Biochemist: Which surface of the target does the antibody cover?

Structural biologist: Mostly loops, where exposed rings sit beside a run of basic side chains. The target is an RNA-binding S4 domain-containing protein from Thermodesulfobacteriota. All structures and binding effects here are computed rather than measured, and may be mistaken.

Biochemist: The target's sequence is: MTEQAVRSAVIHTPFIELDKLLKRENLAATGGEAGLLIAAGLVRVNGEIERRKRRKLYPGDRVATGEKRLEVVTVLQE

The starting Fv, numbered sequentially along each chain, is: VH: QVQLQQSGPELEKPGASVKISCKASGYTFTNYDMNWVKQSHGKSLEWIGLILPKDGITSYNQKFRGKATLTVDKSSSTAYMDLLSLTSEDSAVYFCARMSQFETYFDYWGSGTPVTVSS VL: DIELTQSPAIMSASPGEKVTMTCSASSSVDTIHWYQQKSGTSPKRWIYDTSNLASGVPGRFSGSGSGNSYSLTISSVEAEDDATYYCQQFGDGPITFGSGTKVEIK

Here is the predicted structure of the unmutated complex.
Amino acid sequence: MTEQAVRSAVIHTPFIELDKLLKRENLAATGGEAGLLIAAGLVRVNGEIERRKRRKLYPGDRVATGEKRLEVVTVLQE
Amino acid sequence: QVQLQQSGPELEKPGASVKISCKASGYTFTNYDMNWVKQSHGKSLEWIGLILPKDGITSYNQKFRGKATLTVDKSSSTAYMDLLSLTSEDSAVYFCARMSQFETYFDYWGSGTPVTVSS
Amino acid sequence: DIELTQSPAIMSASPGEKVTMTCSASSSVDTIHWYQQKSGTSPKRWIYDTSNLASGVPGRFSGSGSGNSYSLTISSVEAEDDATYYCQQFGDGPITFGSGTKVEIK
Repeated sequence: MTEQAVRSAVIHTPFIELDKLLKRENLAATGGEAGLLIAAGLVRVNGEIERRKRRKLYPGDRVATGEKRLEVVTVLQE
Repeated sequence: QVQLQQSGPELEKPGASVKISCKASGYTFTNYDMNWVKQSHGKSLEWIGLILPKDGITSYNQKFRGKATLTVDKSSSTAYMDLLSLTSEDSAVYFCARMSQFETYFDYWGSGTPVTVSS
Repeated sequence: DIELTQSPAIMSASPGEKVTMTCSASSSVDTIHWYQQKSGTSPKRWIYDTSNLASGVPGRFSGSGSGNSYSLTISSVEAEDDATYYCQQFGDGPITFGSGTKVEIK
């Protein structure tokens, strides 16, 4: 399950909340759908199940749901 | 009880540098980002940047890039801010502030460190 | 950067009066947070996520708004409400704060 390519998710803030990332990356159609996926334990952050939709994701954090793998990157990074 | 204890007042000359500390207690230091905020003239609040203690990842307001450097010492649960090449415009009170876990507001603020740069 | 403009900058009120202050954002934001700061002290969390009162905040305070326009209301001011109130956003670019509304209780 870890063989999938990791895609970059570019953010313009110091961090992004998990539900907003899923919606913005089209892994959920709505914020409500994103929240349901997260609450159901279908989303992992850095290898661990995350059930809190407002989990903060910083540059370098990795998100997995189904076969999709994302790494957060920022334009604000120094 | 969550507490953010800041170092005391600084009086500096133009061109000097200063290092401000913020010692955290009452929570797991590595679980929250630490932010720094400048308050000029007792009014304007400006976000300087944040640091995530777990990895040392930083994000800066572009206005403060080159002026401020954020670091942490995880073993002492202490965040630091270095201010470089001080001018009178750097005279302010500087706060550390912890970002809330599940929202985007600062739930605890430090005591504040006044910095005065003599003219 | 998202600019937050607070209005009025300063207001006076007598105990028992209703006061309302506004926070206008230069671009639409999802939420606004508010802080209370008394002279010589650190800011304190006050209202978060537009309308939720932080622990210990009196029920006479309320927050509302959406998009570009948010407000903080005190239904019946008390002497202890003498303070400056700041709004804050997290939406695009750096975190920013409003210029503050100073409430003076007569």

Residues without a VH or VL label are the target's. The first mutant is VH p.Thr104Tyr / VL p.Asp49Asn / VL p.Gly93Asp. VH Thr104 rests on Phe15, VL Asp49 grazes Arg54, and VL Gly93 shares a backbone hydrogen bond with His12. Is predicted binding tighter, looser or the same?

Structural biologist: Looser, with no reliable placement on the target. Added bulk or altered charge could be responsible.

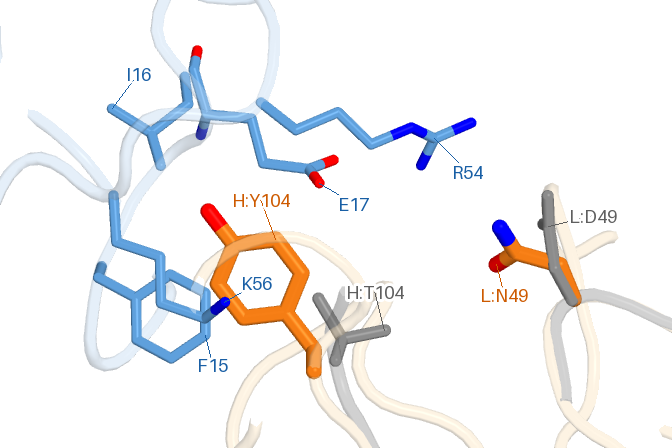
VH p.Thr104Tyr / VL p.Asp49Asn overlaid on the earlier pose near Phe15 and Arg54, with old side chains gray, new ones orange and target residues blue. Each close-up shows one of several predicted models, with close polar atoms joined by dashes; the discussion ignores those that don't recur across predictions.

Biochemist: Next is VH p.Phe102Leu / VH p.Thr104Arg / VL p.Asp30Ser. VH Phe102 skims Glu17, Arg52, Arg54 and Lys56, VH Thr104 meets Phe15, and VL Asp30 brushes Lys20. Stronger or weaker predicted binding?

Structural biologist: Weaker, and the docking is uncertain. Adding a positive charge and removing a negative one may suit this basic surface poorly.

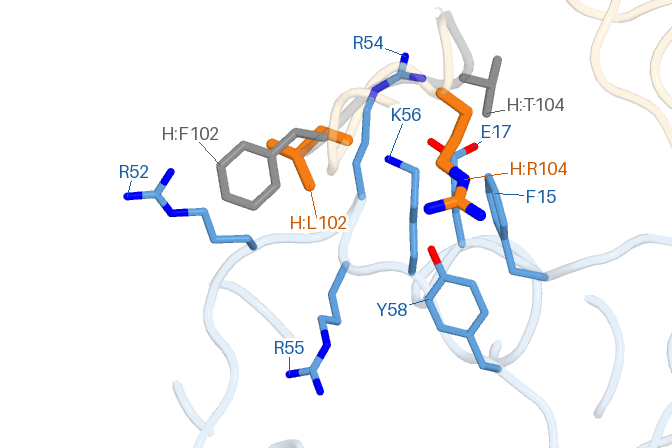
VH p.Phe102Leu / VH p.Thr104Arg overlaid on the earlier pose near Phe15, Arg52 and Arg54.

Biochemist: VH Leu50 lies against Pro14 and Tyr58. Would VH p.Leu50Pro be a stronger or weaker candidate?

Structural biologist: Weaker, it seems, with no dependable model of the complex. Proline probably sacrifices hydrophobic reach and may distort the backbone.

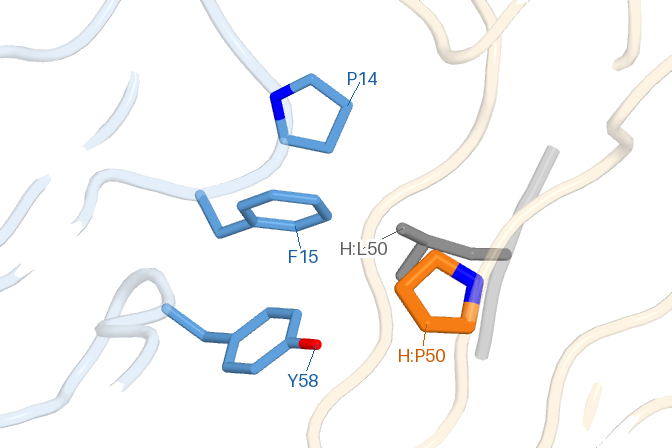
VH p.Leu50Pro beside Pro14, Phe15 and Tyr58.

Biochemist: In VH p.Met99Phe / VH p.Phe102Trp / VH p.Thr104Ser, two Phe15 contacts change, along with the ring skimming the basic loop. What is the predicted verdict?

Structural biologist: Looser, without a settled orientation. Two larger side chains might crowd CDR-H3, though no change is tested alone.

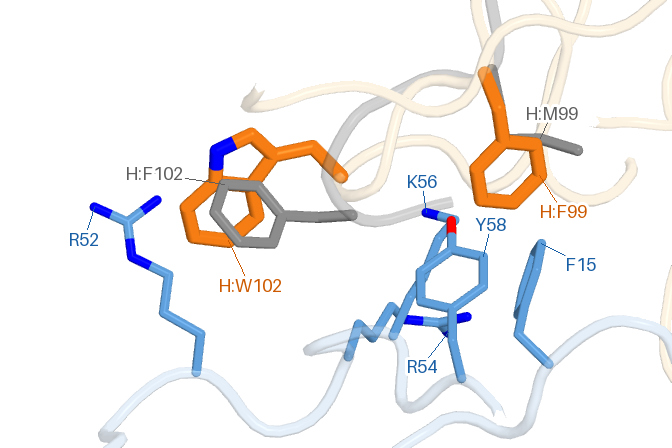
VH p.Met99Phe / VH p.Phe102Trp overlaid on the earlier pose near Phe15, Arg52 and Lys56.

Biochemist: VH Asp33 hydrogen-bonds to Tyr58, VH Leu50 touches that ring and Pro14, and VH Phe102 has only glancing contacts. Which word fits the prediction for VH p.Asp33Pro / VH p.Leu50Ala / VH p.Phe102Trp?

Structural biologist: Weaker. No convincing arrangement emerges, plausibly because Tyr58 loses polar and hydrophobic partners together.

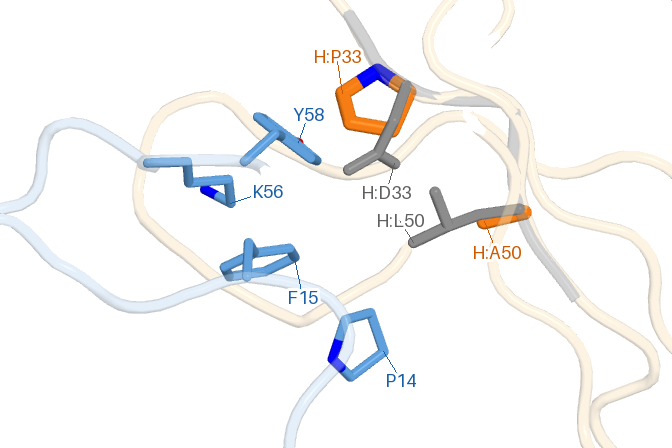
VH p.Asp33Pro / VH p.Leu50Ala overlaid on the earlier pose near Pro14 and Tyr58.

Biochemist: VL Asp92 only brushes His12 and Thr13. What sort of candidate is VL p.Asp92Thr?

Structural biologist: A weaker one, it seems, with an uncertain position on the target. Such faint contacts don't explain the loss.

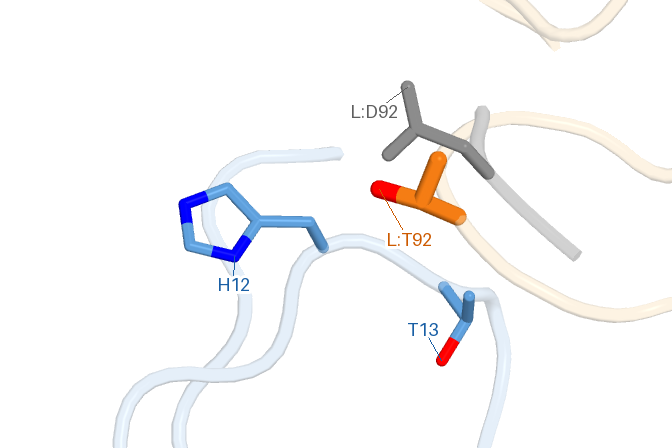
VL p.Asp92Thr beside His12 and Thr13.

Biochemist: VH Glu103 forms a salt bridge with Arg54, and its backbone hydrogen-bonds to Lys56. Is VH p.Glu103His predicted to be tighter, looser or the same?

Structural biologist: About the same. The salt bridge goes while the backbone bond stays, suggesting that this charge pair is dispensable. The starting sequence remains the working design.

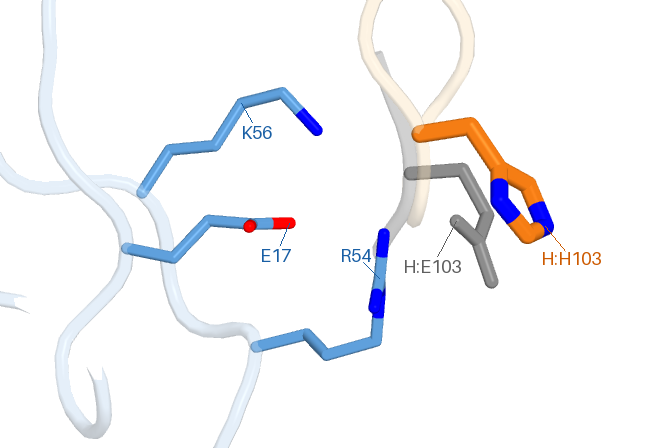
VH p.Glu103His beside Glu17, Arg54 and Lys56.

Biochemist: VH Phe102 skims the basic loop and VL Gly91 just reaches Thr13. Stronger or weaker predicted binding for VH p.Phe102Tyr / VL p.Gly91Arg?

Structural biologist: Weaker. The complex is too uncertain to show new contacts or to blame either change.

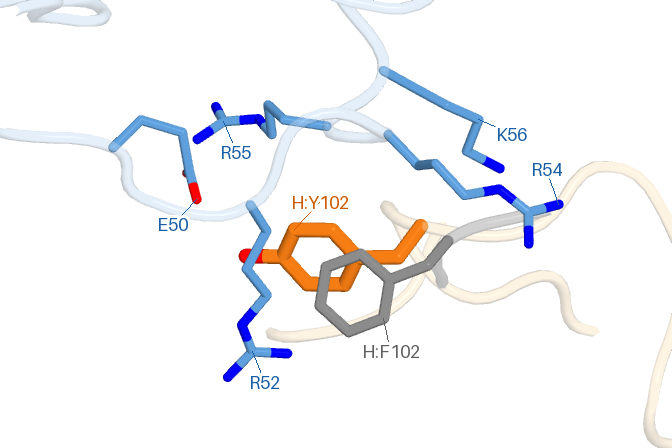
VH p.Phe102Tyr near Glu50, Arg52 and Arg55.

Biochemist: VH Ile57 grazes Pro59, and the backbone of VH Gln101 bonds to Lys56. Would VH p.Ile57Arg / VH p.Gln101Ala be a stronger or weaker candidate?

Structural biologist: Stronger, it seems, and it becomes the working design. VH Arg57 hydrogen-bonds to the Pro59 backbone and pairs with Asp61, while VH Ala101 bonds to Lys56 backbone to backbone. VH Asp33 gains a salt bridge with Lys56, VH Phe102 settles against Arg55, and VH Leu50 trades Pro14 for Phe15. VH Tyr60 leaves Glu78. Arginine's reach and charge plausibly help, but the alanine may contribute too.

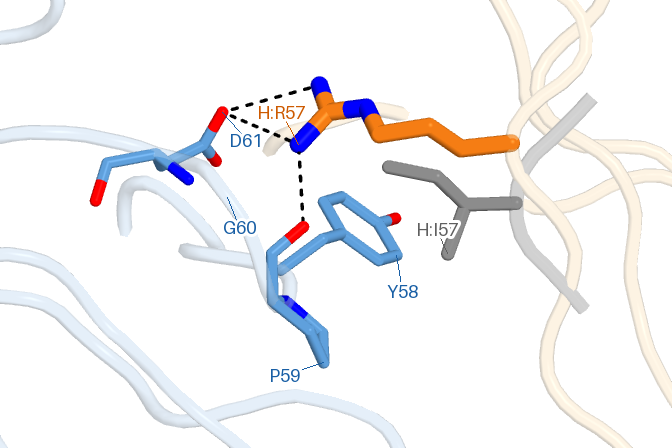
VH p.Ile57Arg beside Pro59, Gly60 and Asp61.

Biochemist: VH Met99 now touches Phe15 and Lys56, the VH Ser100 backbone bonds to Lys56, and VL Gly91 grazes Thr13. What is the predicted verdict on VH p.Met99Leu / VH p.Ser100Arg / VL p.Gly91Leu?

Structural biologist: Far looser, with no trustworthy docking. A bulky positive residue beside Lys56 is one suspect.

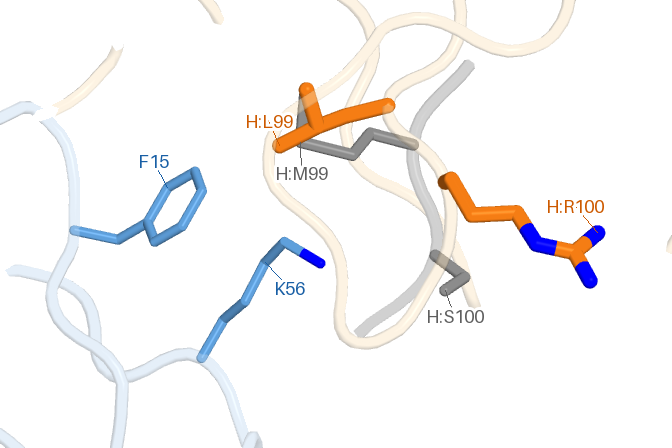
VH p.Met99Leu / VH p.Ser100Arg near Phe15 and Lys56.

Biochemist: Take VL p.Gly91Arg alone, again replacing that faint Thr13 contact. Stronger or weaker in the prediction?

Structural biologist: Stronger, so it joins the working design. The arginine forms a salt bridge with Glu17, which apparently outweighs having the positive Lys20 nearby. Its earlier loss came with a companion change and a different background.

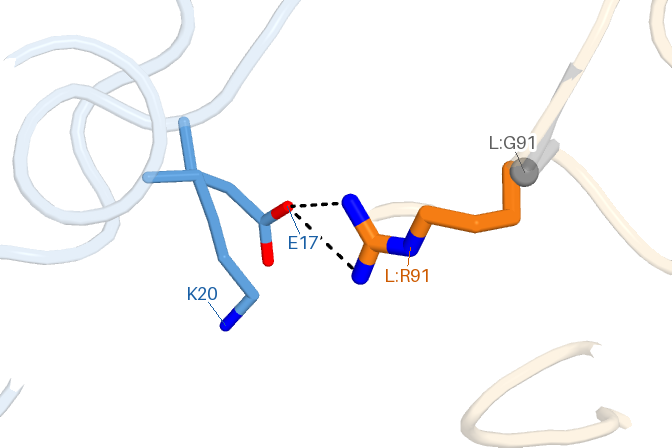
VL p.Gly91Arg beside Glu17 and Lys20.

Biochemist: VH Lys54 has no steady contact, VH Arg57 holds Pro59 and Asp61, and VL Arg91 pairs with Glu17. What kind of candidate is VH p.Lys54Pro / VH p.Arg57Ile / VL p.Arg91Gly?

Structural biologist: Much weaker, it seems, with no clear binding mode. Removing both arginines' salt bridges is the likely cost, and proline could also disturb CDR-H2.

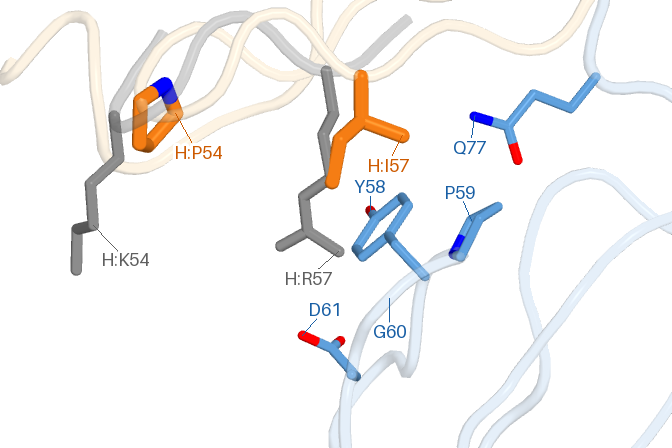
VH p.Lys54Pro / VH p.Arg57Ile near Tyr58, Pro59 and Asp61.

Biochemist: VH Asp33 engages Lys56 and Tyr58, while VH Phe102 lies against Arg52 and Arg55. Tighter, looser or the same for VH p.Asp33Leu / VH p.Phe102Gln?

Structural biologist: Predicted to be far looser, and the placement is unreliable. Leucine cannot supply aspartate's polar bonds, and glutamine offers the arginines no ring. Either could matter.

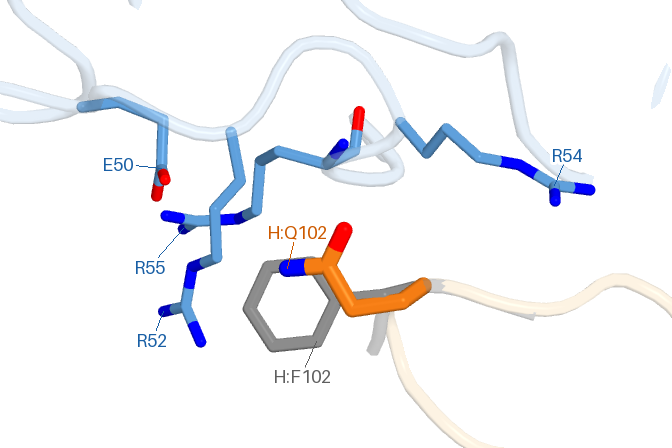
VH p.Phe102Gln overlaid on the earlier pose near Arg52 and Arg55.

Biochemist: VH Leu52 leans on Tyr58. Stronger or weaker predicted binding with VH p.Leu52Ser?

Structural biologist: Far weaker; this change alone leaves the docking in doubt. Serine is probably too small and polar to cover the ring.

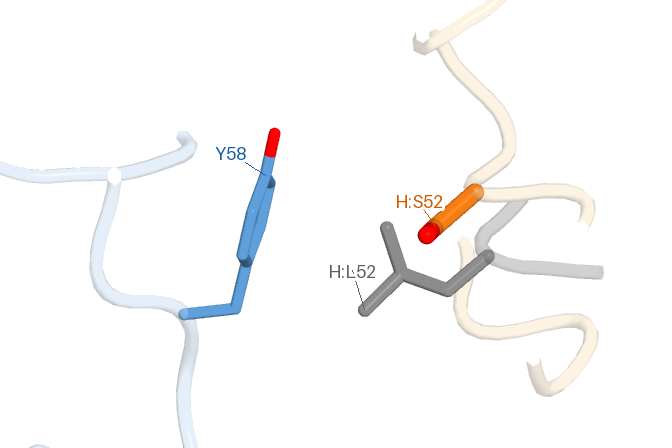
VH p.Leu52Ser beside Tyr58.

Biochemist: Both leucines in VH p.Leu50Asp / VH p.Leu52Met touch Tyr58, and the first also meets Phe15. A stronger or weaker candidate?

Structural biologist: Much weaker, it seems, without a credible complex. Burying a carboxylate beside those rings could be costly, and methionine may fit differently.

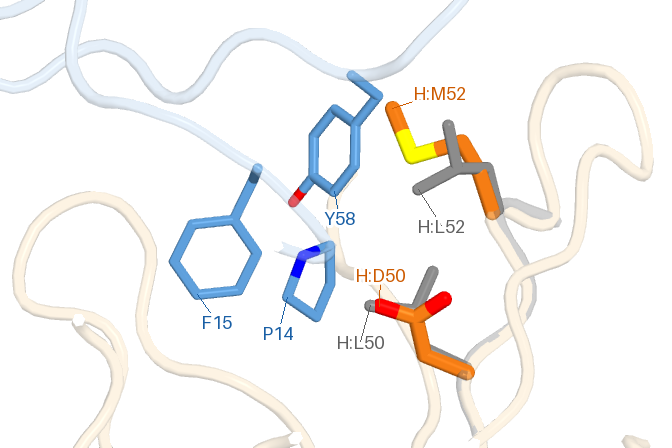
VH p.Leu50Asp / VH p.Leu52Met overlaid on the earlier pose near Phe15 and Tyr58.

Biochemist: VH p.Leu52Ile / VH p.Ser100Thr alters a Tyr58 contact and a residue whose backbone bonds to Lys56. What is the predicted verdict?

Structural biologist: Far looser, with no firm orientation. Both replacements branch next to the backbone, so shape may matter even when the chemistry is similar.

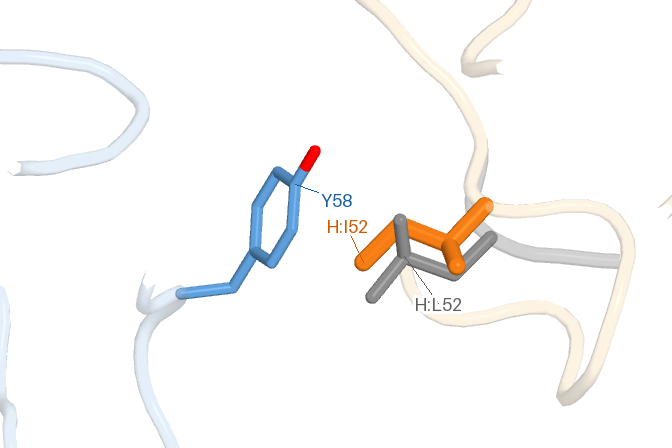
VH p.Leu52Ile beside Tyr58.

Biochemist: VH Asn31 has no steady contact, VH Phe102 lies against Arg52 and Arg55, and VL Ile95 touches Phe15. Stronger or weaker predicted binding for VH p.Asn31Ser / VH p.Phe102Tyr / VL p.Ile95Leu?

Structural biologist: Stronger, and all three enter the working design. VH Tyr102 keeps both arginine contacts and hydrogen-bonds to Glu50, while VH Ser31 and VL Leu95 have no lasting contact. VH Arg57 picks up Gly60 and VL Phe90 gains Pro14, though VL Asp30 nears the like-charged Glu17. VH Trp47 leaves Pro14, VH Met99 leaves Phe15, and VL Gly93 loses its His12 bond. The added hydroxyl is a plausible reason for the gain, but it is never isolated.

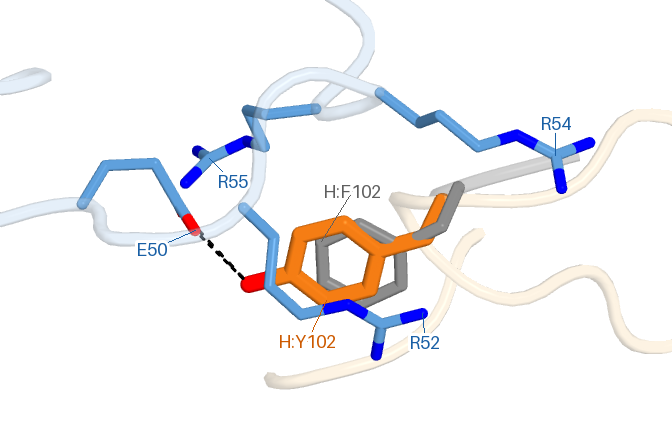
VH p.Phe102Tyr beside Glu50, Arg52 and Arg55.

Biochemist: VH Leu50 and VH Leu52 flank Tyr58, and VL Phe90 covers Pro14 and Phe15. Would VH p.Leu50Lys / VH p.Leu52Ile / VL p.Phe90Tyr be a stronger or weaker candidate?

Structural biologist: Much weaker, it seems, and the antibody sits differently. VH Lys50 bonds to the Asn46 backbone and touches Glu48, VH Ile52 meets Asn46, and VL Tyr90 bonds to Glu48 and, through its backbone, Arg44. These contacts apparently cannot replace the original hydrophobic fit.

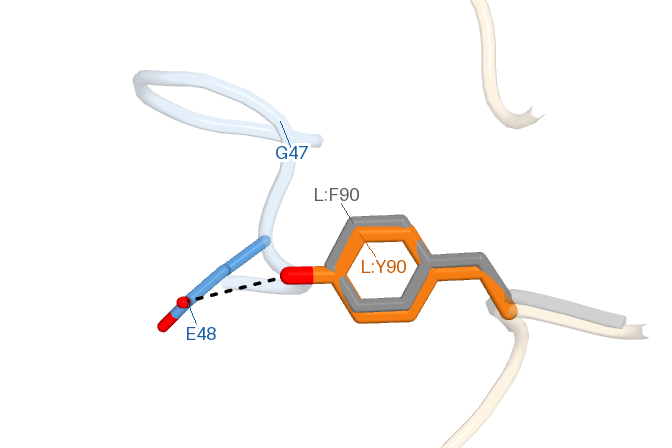
VL p.Phe90Tyr near Gly47 and Glu48, with the previous binder overlaid on the new pose.

Biochemist: Which design comes out best overall?

Structural biologist: The one carrying VH p.Asn31Ser / VH p.Ile57Arg / VH p.Gln101Ala / VH p.Phe102Tyr / VL p.Gly91Arg / VL p.Ile95Leu. Its interface is confidently modelled, and it is predicted to bind far better than the start.

Its sequence is: VH: QVQLQQSGPELEKPGASVKISCKASGYTFTSYDMNWVKQSHGKSLEWIGLILPKDGRTSYNQKFRGKATLTVDKSSSTAYMDLLSLTSEDSAVYFCARMSAYETYFDYWGSGTPVTVSS VL: DIELTQSPAIMSASPGEKVTMTCSASSSVDTIHWYQQKSGTSPKRWIYDTSNLASGVPGRFSGSGSGNSYSLTISSVEAEDDATYYCQQFRDGPLTFGSGTKVEIK

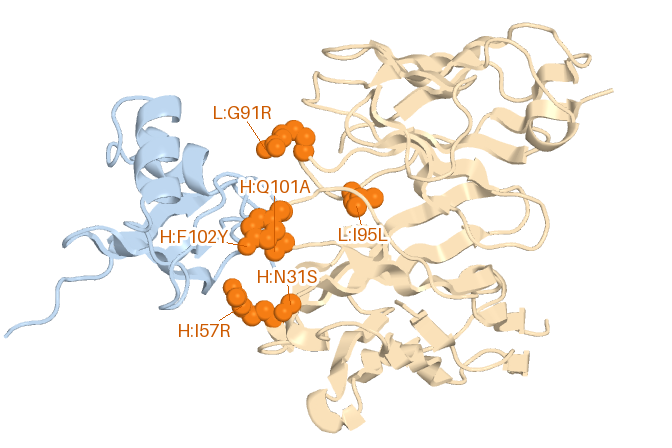
The final complex, with the target pale blue, the binder pale orange and changed side chains as orange spheres.

Biochemist: So what does this target want from a binder?

Structural biologist: The predictions favor a close hydrophobic fit surrounded by matched polar partners. Tyr58 takes leucines at VH 50 and 52, plus an aspartate at VH 33 that also pairs with Lys56. Pro14 and Phe15 are covered by VL Phe90, with VH Thr104 helping on Phe15. Lys56 bonds to the backbone of VH 100, 101 and 103, so that loop's shape probably matters more than the charge at VH 103.

Around this core, the favored design has arginine at VH 57 for Asp61 and at VL 91 for Glu17, and tyrosine at VH 102 for Glu50, Arg52 and Arg55. VL Arg91 and VH Tyr102 lose as a pair in the starting sequence, so background appears to count.

The predictions argue against replacing either leucine or VL Asp92 and, less directly, against removing VH Asp33 or putting bulky or positive side chains at VH 100 and 104.